# Editing a nanobody against a DUF370 domain-containing protein

The target was a DUF370 domain-containing protein from Bacillota.

Target sequence: MYIHLGGNVVVPDKDIIAIFDISVVTTSDATVQFLKISEEEGFVVRISDEKPKSFIITERDKKSIIYMSPISTFTLIKRTQKIEE

Starting nanobody, numbered sequentially along the chain: AVQLQASGGGFVQPGGSLRLSCAASGFTSSRANYGWFRQAPGKEREFVSAIMGRLDITYYADSVKGRFTISRDNSKNTVYLQMNSLRAEDTATYYCARFRYFGLGGGGPDFGYDVWGQGTQVTVSS

Predicted starting complex, target first:
Amino acid sequence: MYIHLGGNVVVPDKDIIAIFDISVVTTSDATVQFLKISEEEGFVVRISDEKPKSFIITERDKKSIIYMSPISTFTLIKRTQKIEE
Amino acid sequence: AVQLQASGGGFVQPGGSLRLSCAASGFTSSRANYGWFRQAPGKEREFVSAIMGRLDITYYADSVKGRFTISRDNSKNTVYLQMNSLRAEDTATYYCARFRYFGLGGGGPDFGYDVWGQGTQVTVSS
Repeated sequence: MYIHLGGNVVVPDKDIIAIFDISVVTTSDATVQFLKISEEEGFVVRISDEKPKSFIITERDKKSIIYMSPISTFTLIKRTQKIEE
Repeated sequence: AVQLQASGGGFVQPGGSLRLSCAASGFTSSRANYGWFRQAPGKEREFVSAIMGRLDITYYADSVKGRFTISRDNSKNTVYLQMNSLRAEDTATYYCARFRYFGLGGGGPDFGYDVWGQGTQVTVSS
């Protein structure tokens, strides 16, 4: 099952570990630390030139990728919750 | 199947410390997301802390930030919650849980698929 993150970007649902509102970047020490680590170890992928509303942390083959998405966290969480096992 | 066993609760005086443990079995990946929740009598269960992914990304409820530390030891398949500077309002049954993903939007933390462990009692009293 794949989740559409915006633009032409889809990811396997099993790869998604966290979905944050972009505002969390400014309000959480844990999030600031995570972004620093991700800059050092993985990629930040900007899905669109629009101002991002969310970022999505994925893990695949022991690598982390952060997608910056113009789609709200509310919408992305609902897409993820619609996945049946 | 994933199974979770929380332990380490007890009686402690205000200002004291406890460390809770959550032993996990039946999973094969360090990618798992775990959290601690608590429930006092007559109250709704509330989120305490989460640790996520292979990079141990952490998040804390405002009520415990700076006092509680979540961590994990993958060699022991165990998640810990170090609780310092305990207060009477920390009295609750503490639960650990596994979830598929952690979401944080305008309405607070949200979680995917849940697996819950048995609770352990923490009592903070003079």

All structures and binding outcomes described here were computed, not measured.

## CDR1, CDR2 and CDR3

The first mutant, with glycine in place of Leu55 in CDR2 and leucine in place of Tyr101 in CDR3, was a poorer predicted binder than the starting design. Leu55 had rested against the target's Phe34 and Ser64, while Tyr101 had lain on the target's Ile17 and Thr80 and hydrogen-bonded to its Gln81. The mutant could not be placed reliably. Glycine may have left a hydrophobic patch uncovered, but the two edits were not separated.

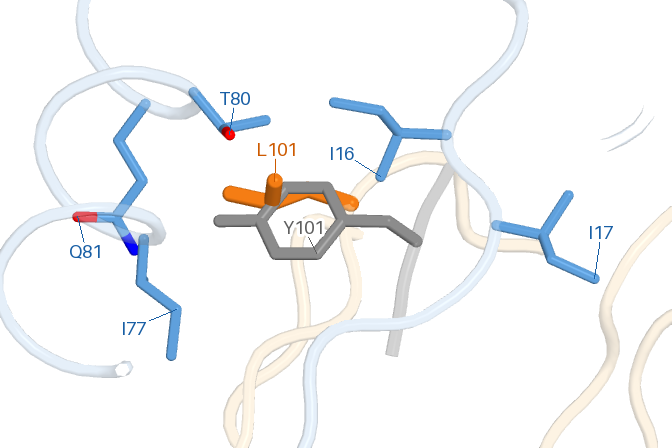
Leucine in place of Tyr101, overlaid on the earlier pose, with the old side chain gray, the new one orange, and target residues including Ile17, Thr80 and Gln81 blue. The close-ups each come from a single predicted structure, whose polar contacts are dashed; the description keeps to bonds found in a majority of the models.

Alanine in place of Gly105 in CDR3 left predicted binding about the same, and the starting sequence remained the working design. The glycine had only grazed the target's Asp21 and Thr73. A methyl group seemed tolerable at this margin, although the mutant's position on the target was uncertain.

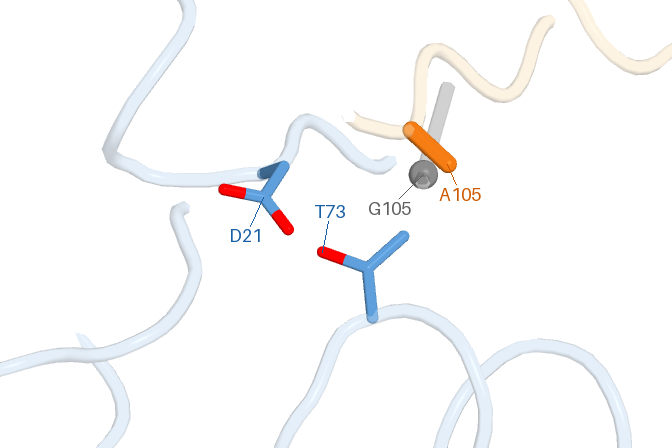
Alanine in place of Gly105, with the target's Asp21 and Thr73.

A mutant combining glutamine in place of Arg31, threonine in place of Leu55, and leucine in place of both Phe102 and Tyr113 was predicted to bind worse. Arg31 in CDR1 had leaned on the target's Glu59. Phe102 in CDR3 had paired its backbone with the target's Ile17 and Ile19 and set its ring against Phe20, whereas Tyr113 had no lasting contact. No dependable complex emerged, so reduced hydrophobic contact from positions 55 and 102 was only a possible cause.

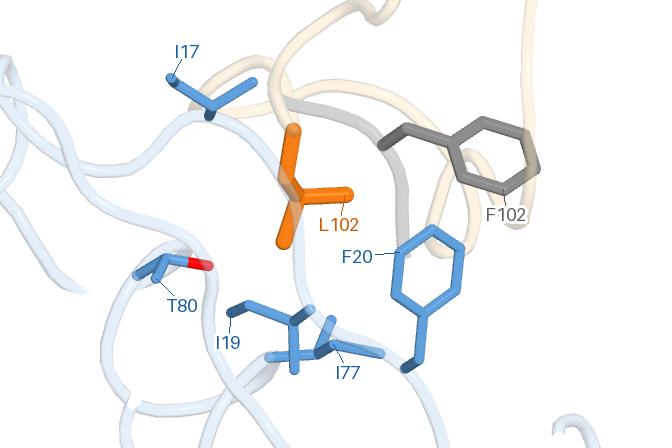
Leucine in place of Phe102, with the target's Ile17, Ile19 and Phe20.

The calculation disfavored threonine in place of Asn33 in CDR1. The asparagine had made a hydrogen bond to the backbone of the target's Ile17. Threonine is also polar, but its hydroxyl sits closer to the main chain and may not have reached as far. The modelled complex was too uncertain to confirm this.

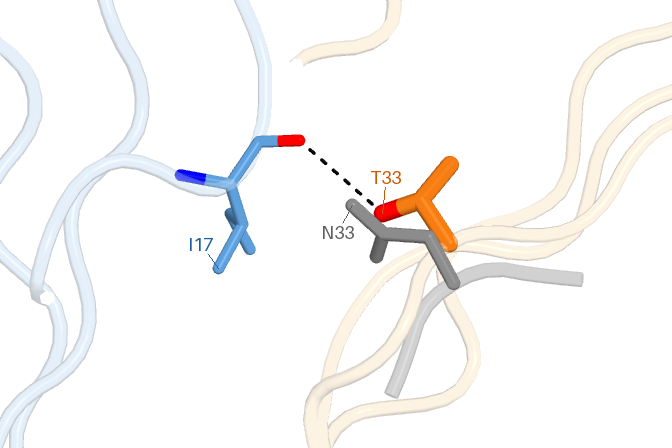
Threonine in place of Asn33, with the target's Ile17.

With asparagine in place of Arg54 in CDR2, predicted binding was weaker. Arg54 had lain along the target's Glu59 and Lys62, hydrogen-bonding to Glu59 through its own backbone and also bonding to the backbone of Lys62. The mutant had no reliable placement, but a short, neutral side chain plausibly gave up both reach and attraction to the glutamate.

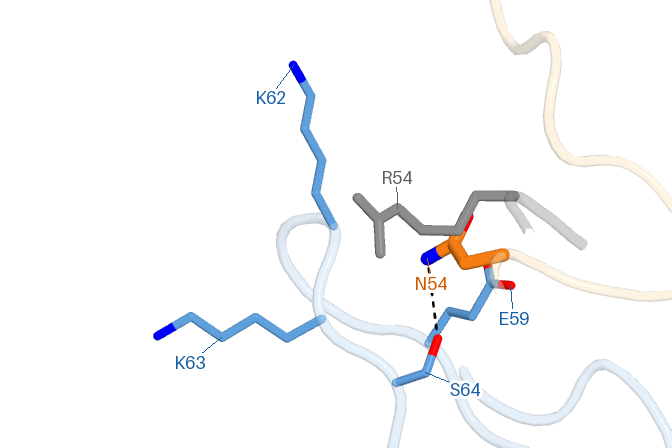
Asparagine in place of Arg54, with the target's Glu59, Lys62, Lys63 and Ser64.

The next mutant carried serine in place of Arg31, leucine in place of Ile57, leucine in place of Tyr101 and isoleucine in place of Gly103, and it was a far better predicted binder. It became the working design. In CDR2, Leu57 kept the old contacts with the target's Phe34 and Ile57 and added its Phe20 and Phe55. In CDR3, Leu101 gave up the target's Thr80 and Gln81 to lie along its Ile16, Ile17, Ala18 and Ile19. Ile103 settled against the target's Ile77, which glycine had scarcely reached, while Ser31 only brushed the target's Glu59.

Elsewhere, the binder's Leu55 gained the target's Phe43 and Ile66, and the binder's Asp110 lost a hydrogen bond to the target's Gln81. Broader hydrophobic contact appeared to outweigh the lost polar bonds, though no single edit could be credited.

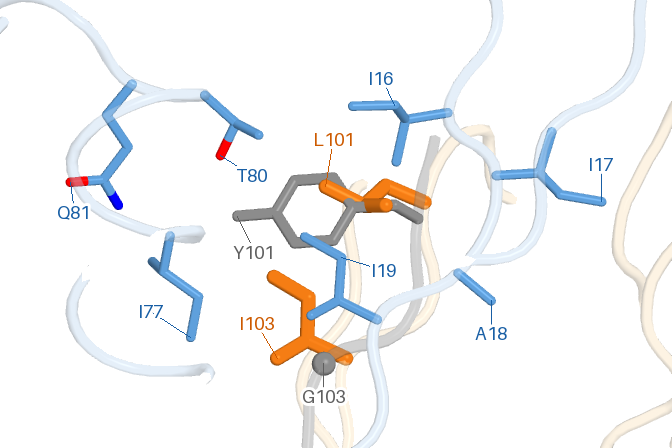
Leucine in place of Tyr101 and isoleucine in place of Gly103, with the target's Ile16 to Ile19, Ile77, Thr80 and Gln81.

Arginine in place of Ser31, serine in place of Leu57 and tyrosine in place of Leu101 together made predicted binding far weaker. Two of these edits restored starting residues, one near the target's Glu59 and one along its Ile16 to Ile19. The other put a small hydroxyl side chain where leucine had met the target's Phe20, Phe34, Phe55 and Ile57. No trustworthy structure resulted, but the outcome was consistent with a need for hydrophobic cover on these surfaces.

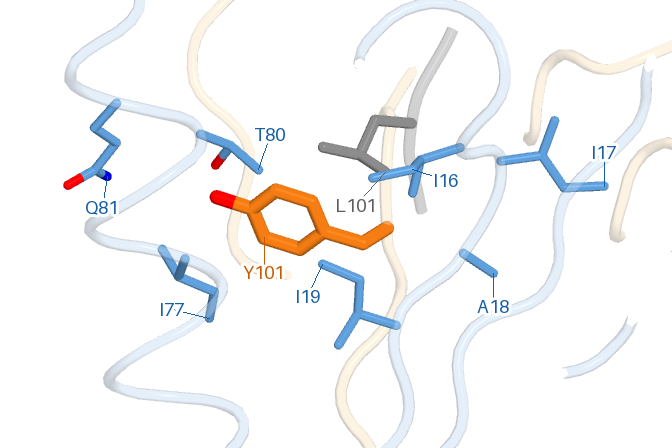
Tyrosine in place of Leu101, with the target's Ile16 to Ile19, Thr80 and Gln81.

## Around the target's Glu59 and Phe20

A mutant with arginine in place of Ser30, isoleucine in place of Gly53, lysine in place of Arg54 and alanine in place of Gly105 was expected to be a weaker binder. Lys54 formed a salt bridge with the target's Glu59 but lacked arginine's backbone hydrogen bond to it and all contact with the target's Lys62. Arg30 and Ile53 lost the faint contacts of the smaller residues, and Ala105 stayed marginal.

The binder's Ser31 gained a hydrogen bond to the target's Glu59, but Asn33 lost its bond to the target's Ile17, and Leu55 exchanged the target's Phe43 and Ser64 for its Ile57. The new charge pair apparently did not make up for these losses.

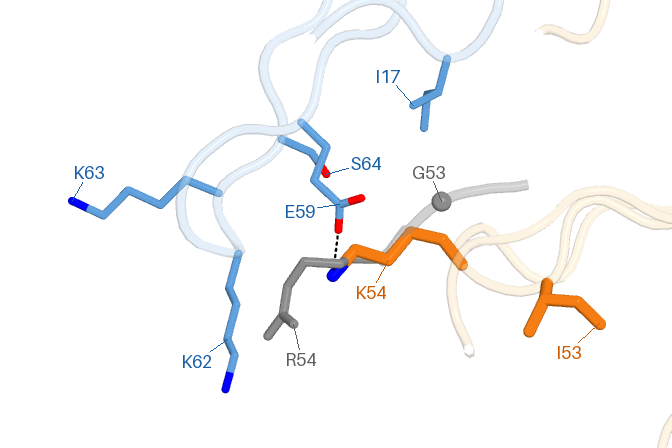
Lysine in place of Arg54 and isoleucine in place of Gly53, with the target's Ile17, Glu59 and Lys62.

Tyrosine in place of Phe102 gave a far poorer predicted binder. The phenylalanine had sat against the target's Phe20, with its backbone bonded to the target's Ile17 and Ile19. Tyrosine adds only a hydroxyl, which suggested that the ring occupied a snug, nonpolar site with no room or partner for that group. The mutant could not be positioned well enough to check.

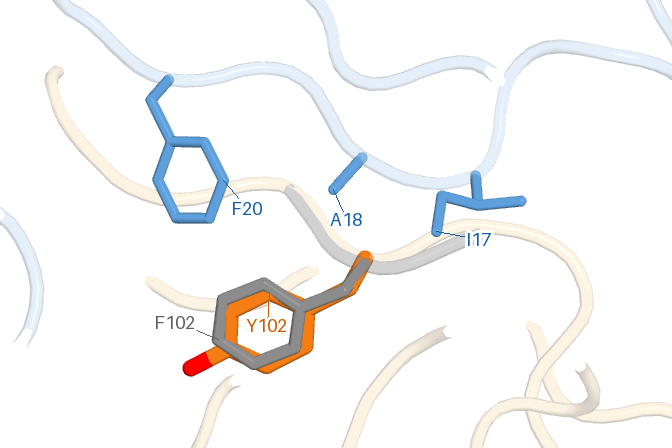
Tyrosine in place of Phe102, with the target's Ile17, Ala18 and Phe20.

Arginine in place of Ser30, isoleucine in place of Arg54 and threonine in place of Arg100 were, as a set, strongly disfavored by the calculation. Ser30 in CDR1 had only skimmed the target's Glu59, as Arg100 in CDR3 had its Asp13, Ile16 and Ile17. Arg54 had the most to lose, at the target's Glu59 and Lys62, and a branched hydrocarbon seemed ill suited to that charged site. With combined edits and no settled structure, the cause stayed open.

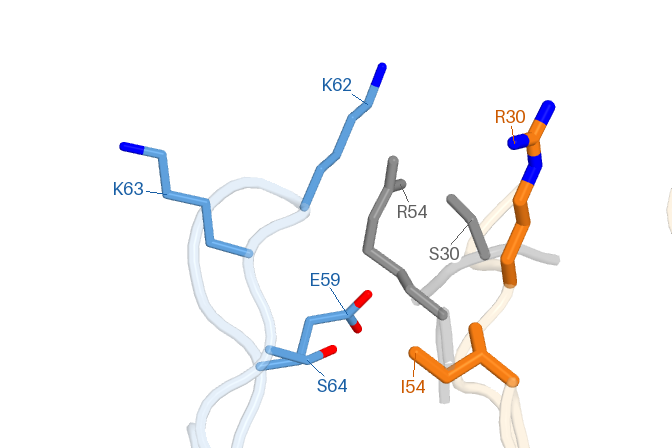
Isoleucine in place of Arg54 and arginine in place of Ser30, with the target's Glu59 and Lys62 to Ser64.

With leucine in place of Met52, alanine in place of Gly105 and glycine in place of Asp114, the nanobody was predicted to bind better, and all three edits were carried forward. Leu52 in CDR2 met the target's Phe20 as methionine had. In CDR3, Ala105 still only grazed the target's Asp21, Val24 and Thr73, and position 114 had no steady contact before or after. The binder's Ser31 gained a hydrogen bond to the target's Glu59, while Leu57 lost touch with the target's Ile57. These small shifts did not clearly explain the gain.

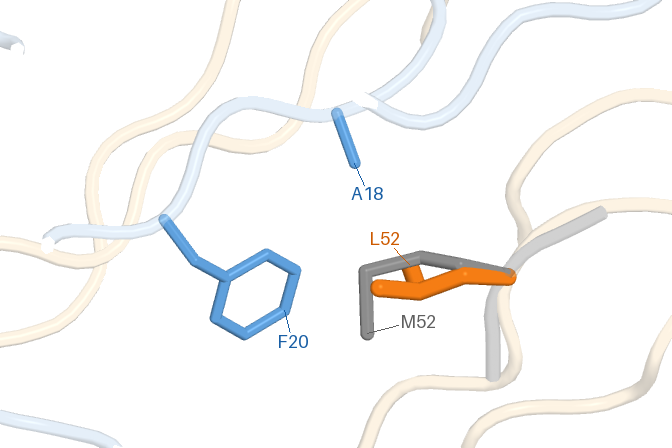
Leucine in place of Met52, with the target's Ala18 and Phe20.

Leucine in place of Phe102, this time alone, weakened predicted binding. The backbone hydrogen bonds to the target's Ile17 and Ile19 survived, but the contact with its Phe20 disappeared. Taken with the tyrosine mutant, this suggested that the site called for the reach and flat face of an aromatic ring without a polar tip.

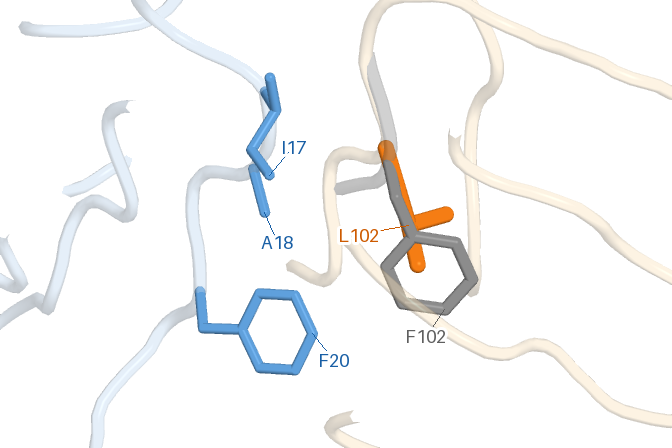
Leucine in place of Phe102, with the target's Ile17, Ala18 and Phe20.

The mutant with isoleucine in place of Leu57 was a poorer predicted binder. Leucine had touched both Phe20 and Phe34 of the target, whereas isoleucine kept Phe34 and traded Phe20 for the target's Ile57. The backbone of the binder's Thr58 also gained a hydrogen bond to the target's Thr31. Since the two side chains are isomers, shape was the likely cause: leucine branches farther from the backbone, which may have let it span both rings.

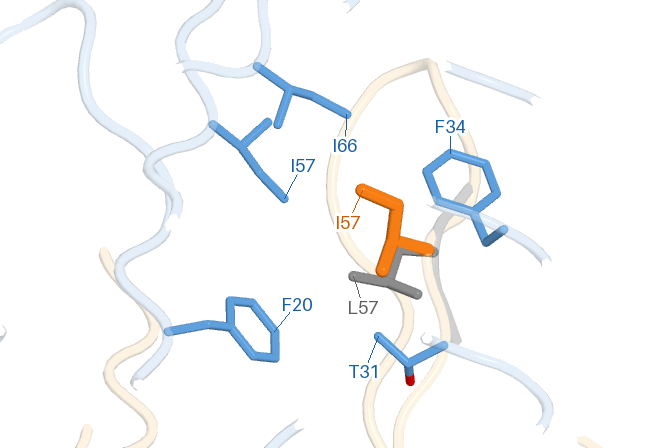
Isoleucine in place of the binder's Leu57, with the target's Phe20, Thr31, Phe34 and Ile57.

Leucine in place of Arg54, proline in place of Arg100, leucine in place of Ile103 and alanine in place of Gly112 produced a mutant predicted to bind far worse. It had no convincing placement on the target. The edits put at risk the hold of Arg54 on the target's Glu59 and Lys62 and that of Ile103 on its Ile77. Arg100 had made only light contact and Gly112 none that lasted, but proline restricts the backbone and could have distorted the adjacent strand-pairing stretch of CDR3. These possibilities could not be told apart.

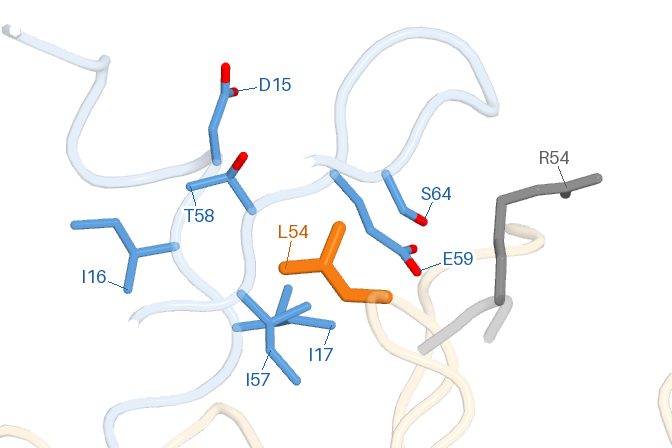
Leucine in place of Arg54, overlaid on the earlier pose, with target residues including Ile57, Thr58, Glu59 and Ser64.

## CDR3 and the edge of CDR2

The calculation favored serine in place of Gly108 together with isoleucine in place of Phe111, and this mutant became the working design. Neither CDR3 position held a steady contact with the target before or after. Elsewhere, the binder's Leu57 regained the target's Ile57, and Phe102 picked up the target's Ala18. An indirect effect on loop shape was possible, but contacts at the edited positions offered no explanation.

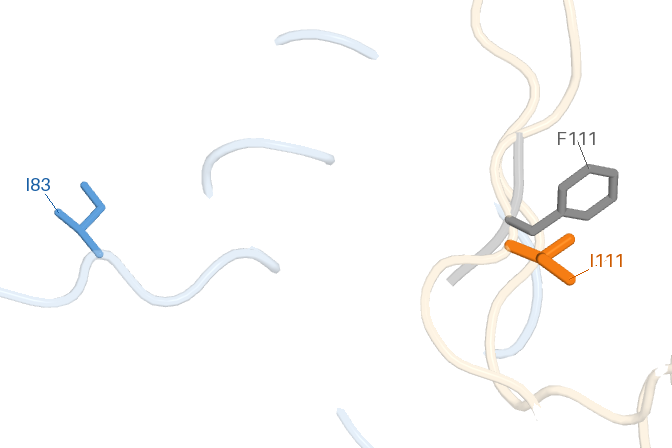
Isoleucine in place of Phe111, with the target's Ile83.

Aspartate in place of Gly114, a return to the starting residue, was expected to give a weaker binder. Neither residue engaged the target consistently, so contacts did not account for the difference. The reversal did isolate Gly114 as useful in this design, perhaps because CDR3 benefited from its flexibility or from the absence of a negative charge.

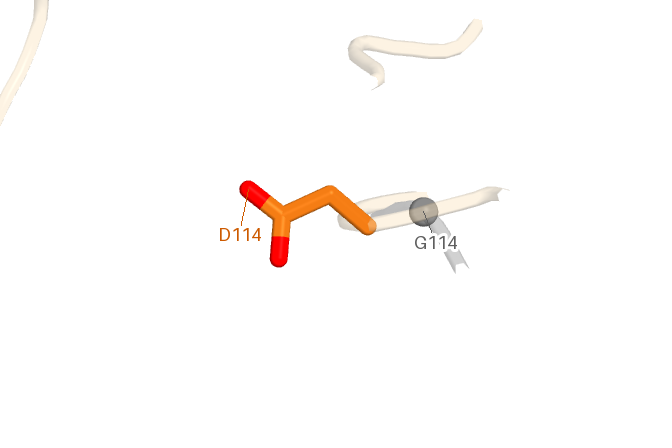
Aspartate in place of Gly114, with no target residue near enough to draw.

Pairing glycine in place of Asp56 with aspartate in place of Gly114 made predicted binding weaker. Position 56 in CDR2 only brushed the target's Phe34 with either residue, and position 114 stayed out of steady contact, but Leu57 lost the target's Ile57. Since Asp114 alone had been disfavored, the effect of Gly56 was unclear.

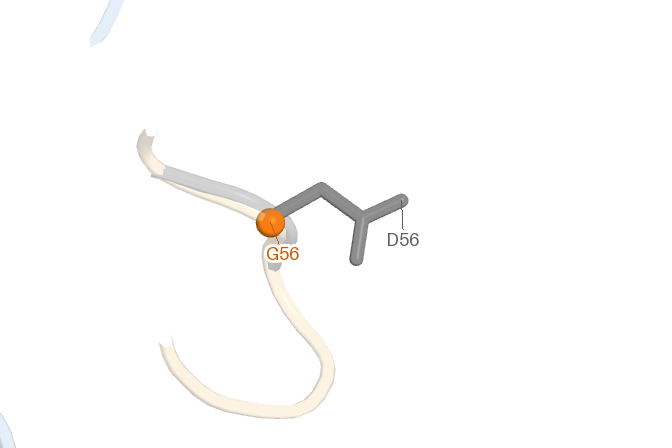
Glycine in place of Asp56, with no target residue near enough to draw.

With phenylalanine in place of Leu104 in CDR3, predicted binding was stronger, and the edit joined the working design. The partners were unchanged: the backbone still paired with the target's Ile19 and Asp21, and the side chain still lay against its Phe20 and Val24. The larger aromatic side chain probably covered the same hydrophobic patch more fully.

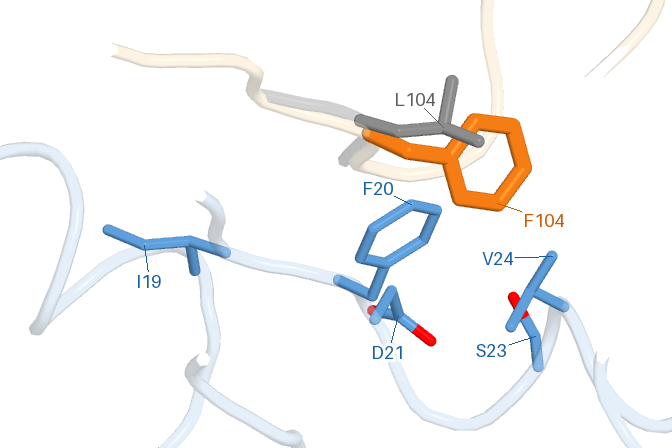
Phenylalanine in place of Leu104, with the target's Ile19, Phe20, Asp21 and Val24.

A mutant with tyrosine in place of Asp56 and glutamine in place of Ile103 was predicted to bind worse. Tyr56 lost aspartate's light touch on the target's Phe34, and Leu57 lost a contact it had by then made with the target's Thr31. Gln103 still reached the target's Ile77, but a polar amide was plausibly a poorer match for that hydrocarbon side chain. Either edit could have contributed.

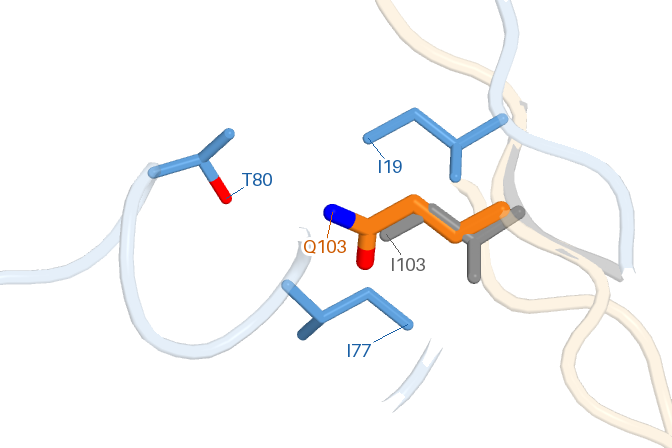
Glutamine in place of Ile103, with the target's Ile19, Ile77 and Thr80.

## The whole interface

The best design overall was the working design that gained Phe104. It was a far better predicted binder than the start, with a confidently modelled interface. Its retained edits were Ser31, Leu52, Leu57, Leu101, Ile103, Phe104, Ala105, Ser108, Ile111 and Gly114.

Final sequence: AVQLQASGGGFVQPGGSLRLSCAASGFTSSSANYGWFRQAPGKEREFVSAILGRLDLTYYADSVKGRFTISRDNSKNTVYLQMNSLRAEDTATYYCARFRLFIFAGGSPDIGYGVWGQGTQVTVSS

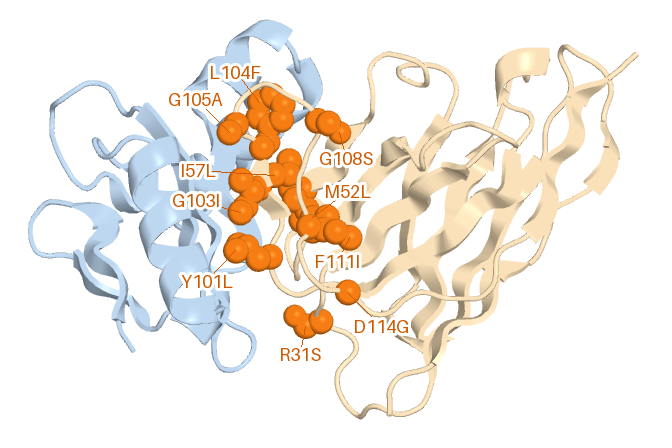
The whole final complex, with the target pale blue, the binder pale orange, and side chains that differ from the start as orange spheres.

The predictions favored a CDR3 that paired its backbone, at positions 102 and 104, with the target's strand from Ile17 to Asp21 and covered the surroundings with nonpolar side chains. Phenylalanine was preferred to leucine at both positions, each meeting the target's Phe20. Leu101 along the target's Ile16 to Ala18 and Ile103 on its Ile77 completed this surface, though their support came only from combined edits.

In CDR2, the favored design set Leu52 on the target's Phe20, Leu55 on its Phe34, Phe43 and Ile66, and Leu57 across its Phe20, Phe34 and Phe55. Polar contacts bordered this core: Arg54 held the target's Glu59 and Lys62, Ser31 bonded to its Glu59, and Asn33, Arg100 and the framework residue Lys65 bonded to its backbone. Away from the contacts, the calculation favored Gly114, and Ser108 with Ile111.

The predictions argued against tyrosine at binder position 102, isoleucine at 57 and threonine at 33. Every mutant that replaced Arg54, or put glycine or a polar residue in place of Leu55, Leu57 or Ile103, was also disfavored, although most carried other edits too. Overall, they favored well-fitted leucines and unsubstituted aromatic rings around the target's Phe20 and Phe34, with the strand pairing and the hydrogen bonds of the binder's Asn33 and Arg54 left intact.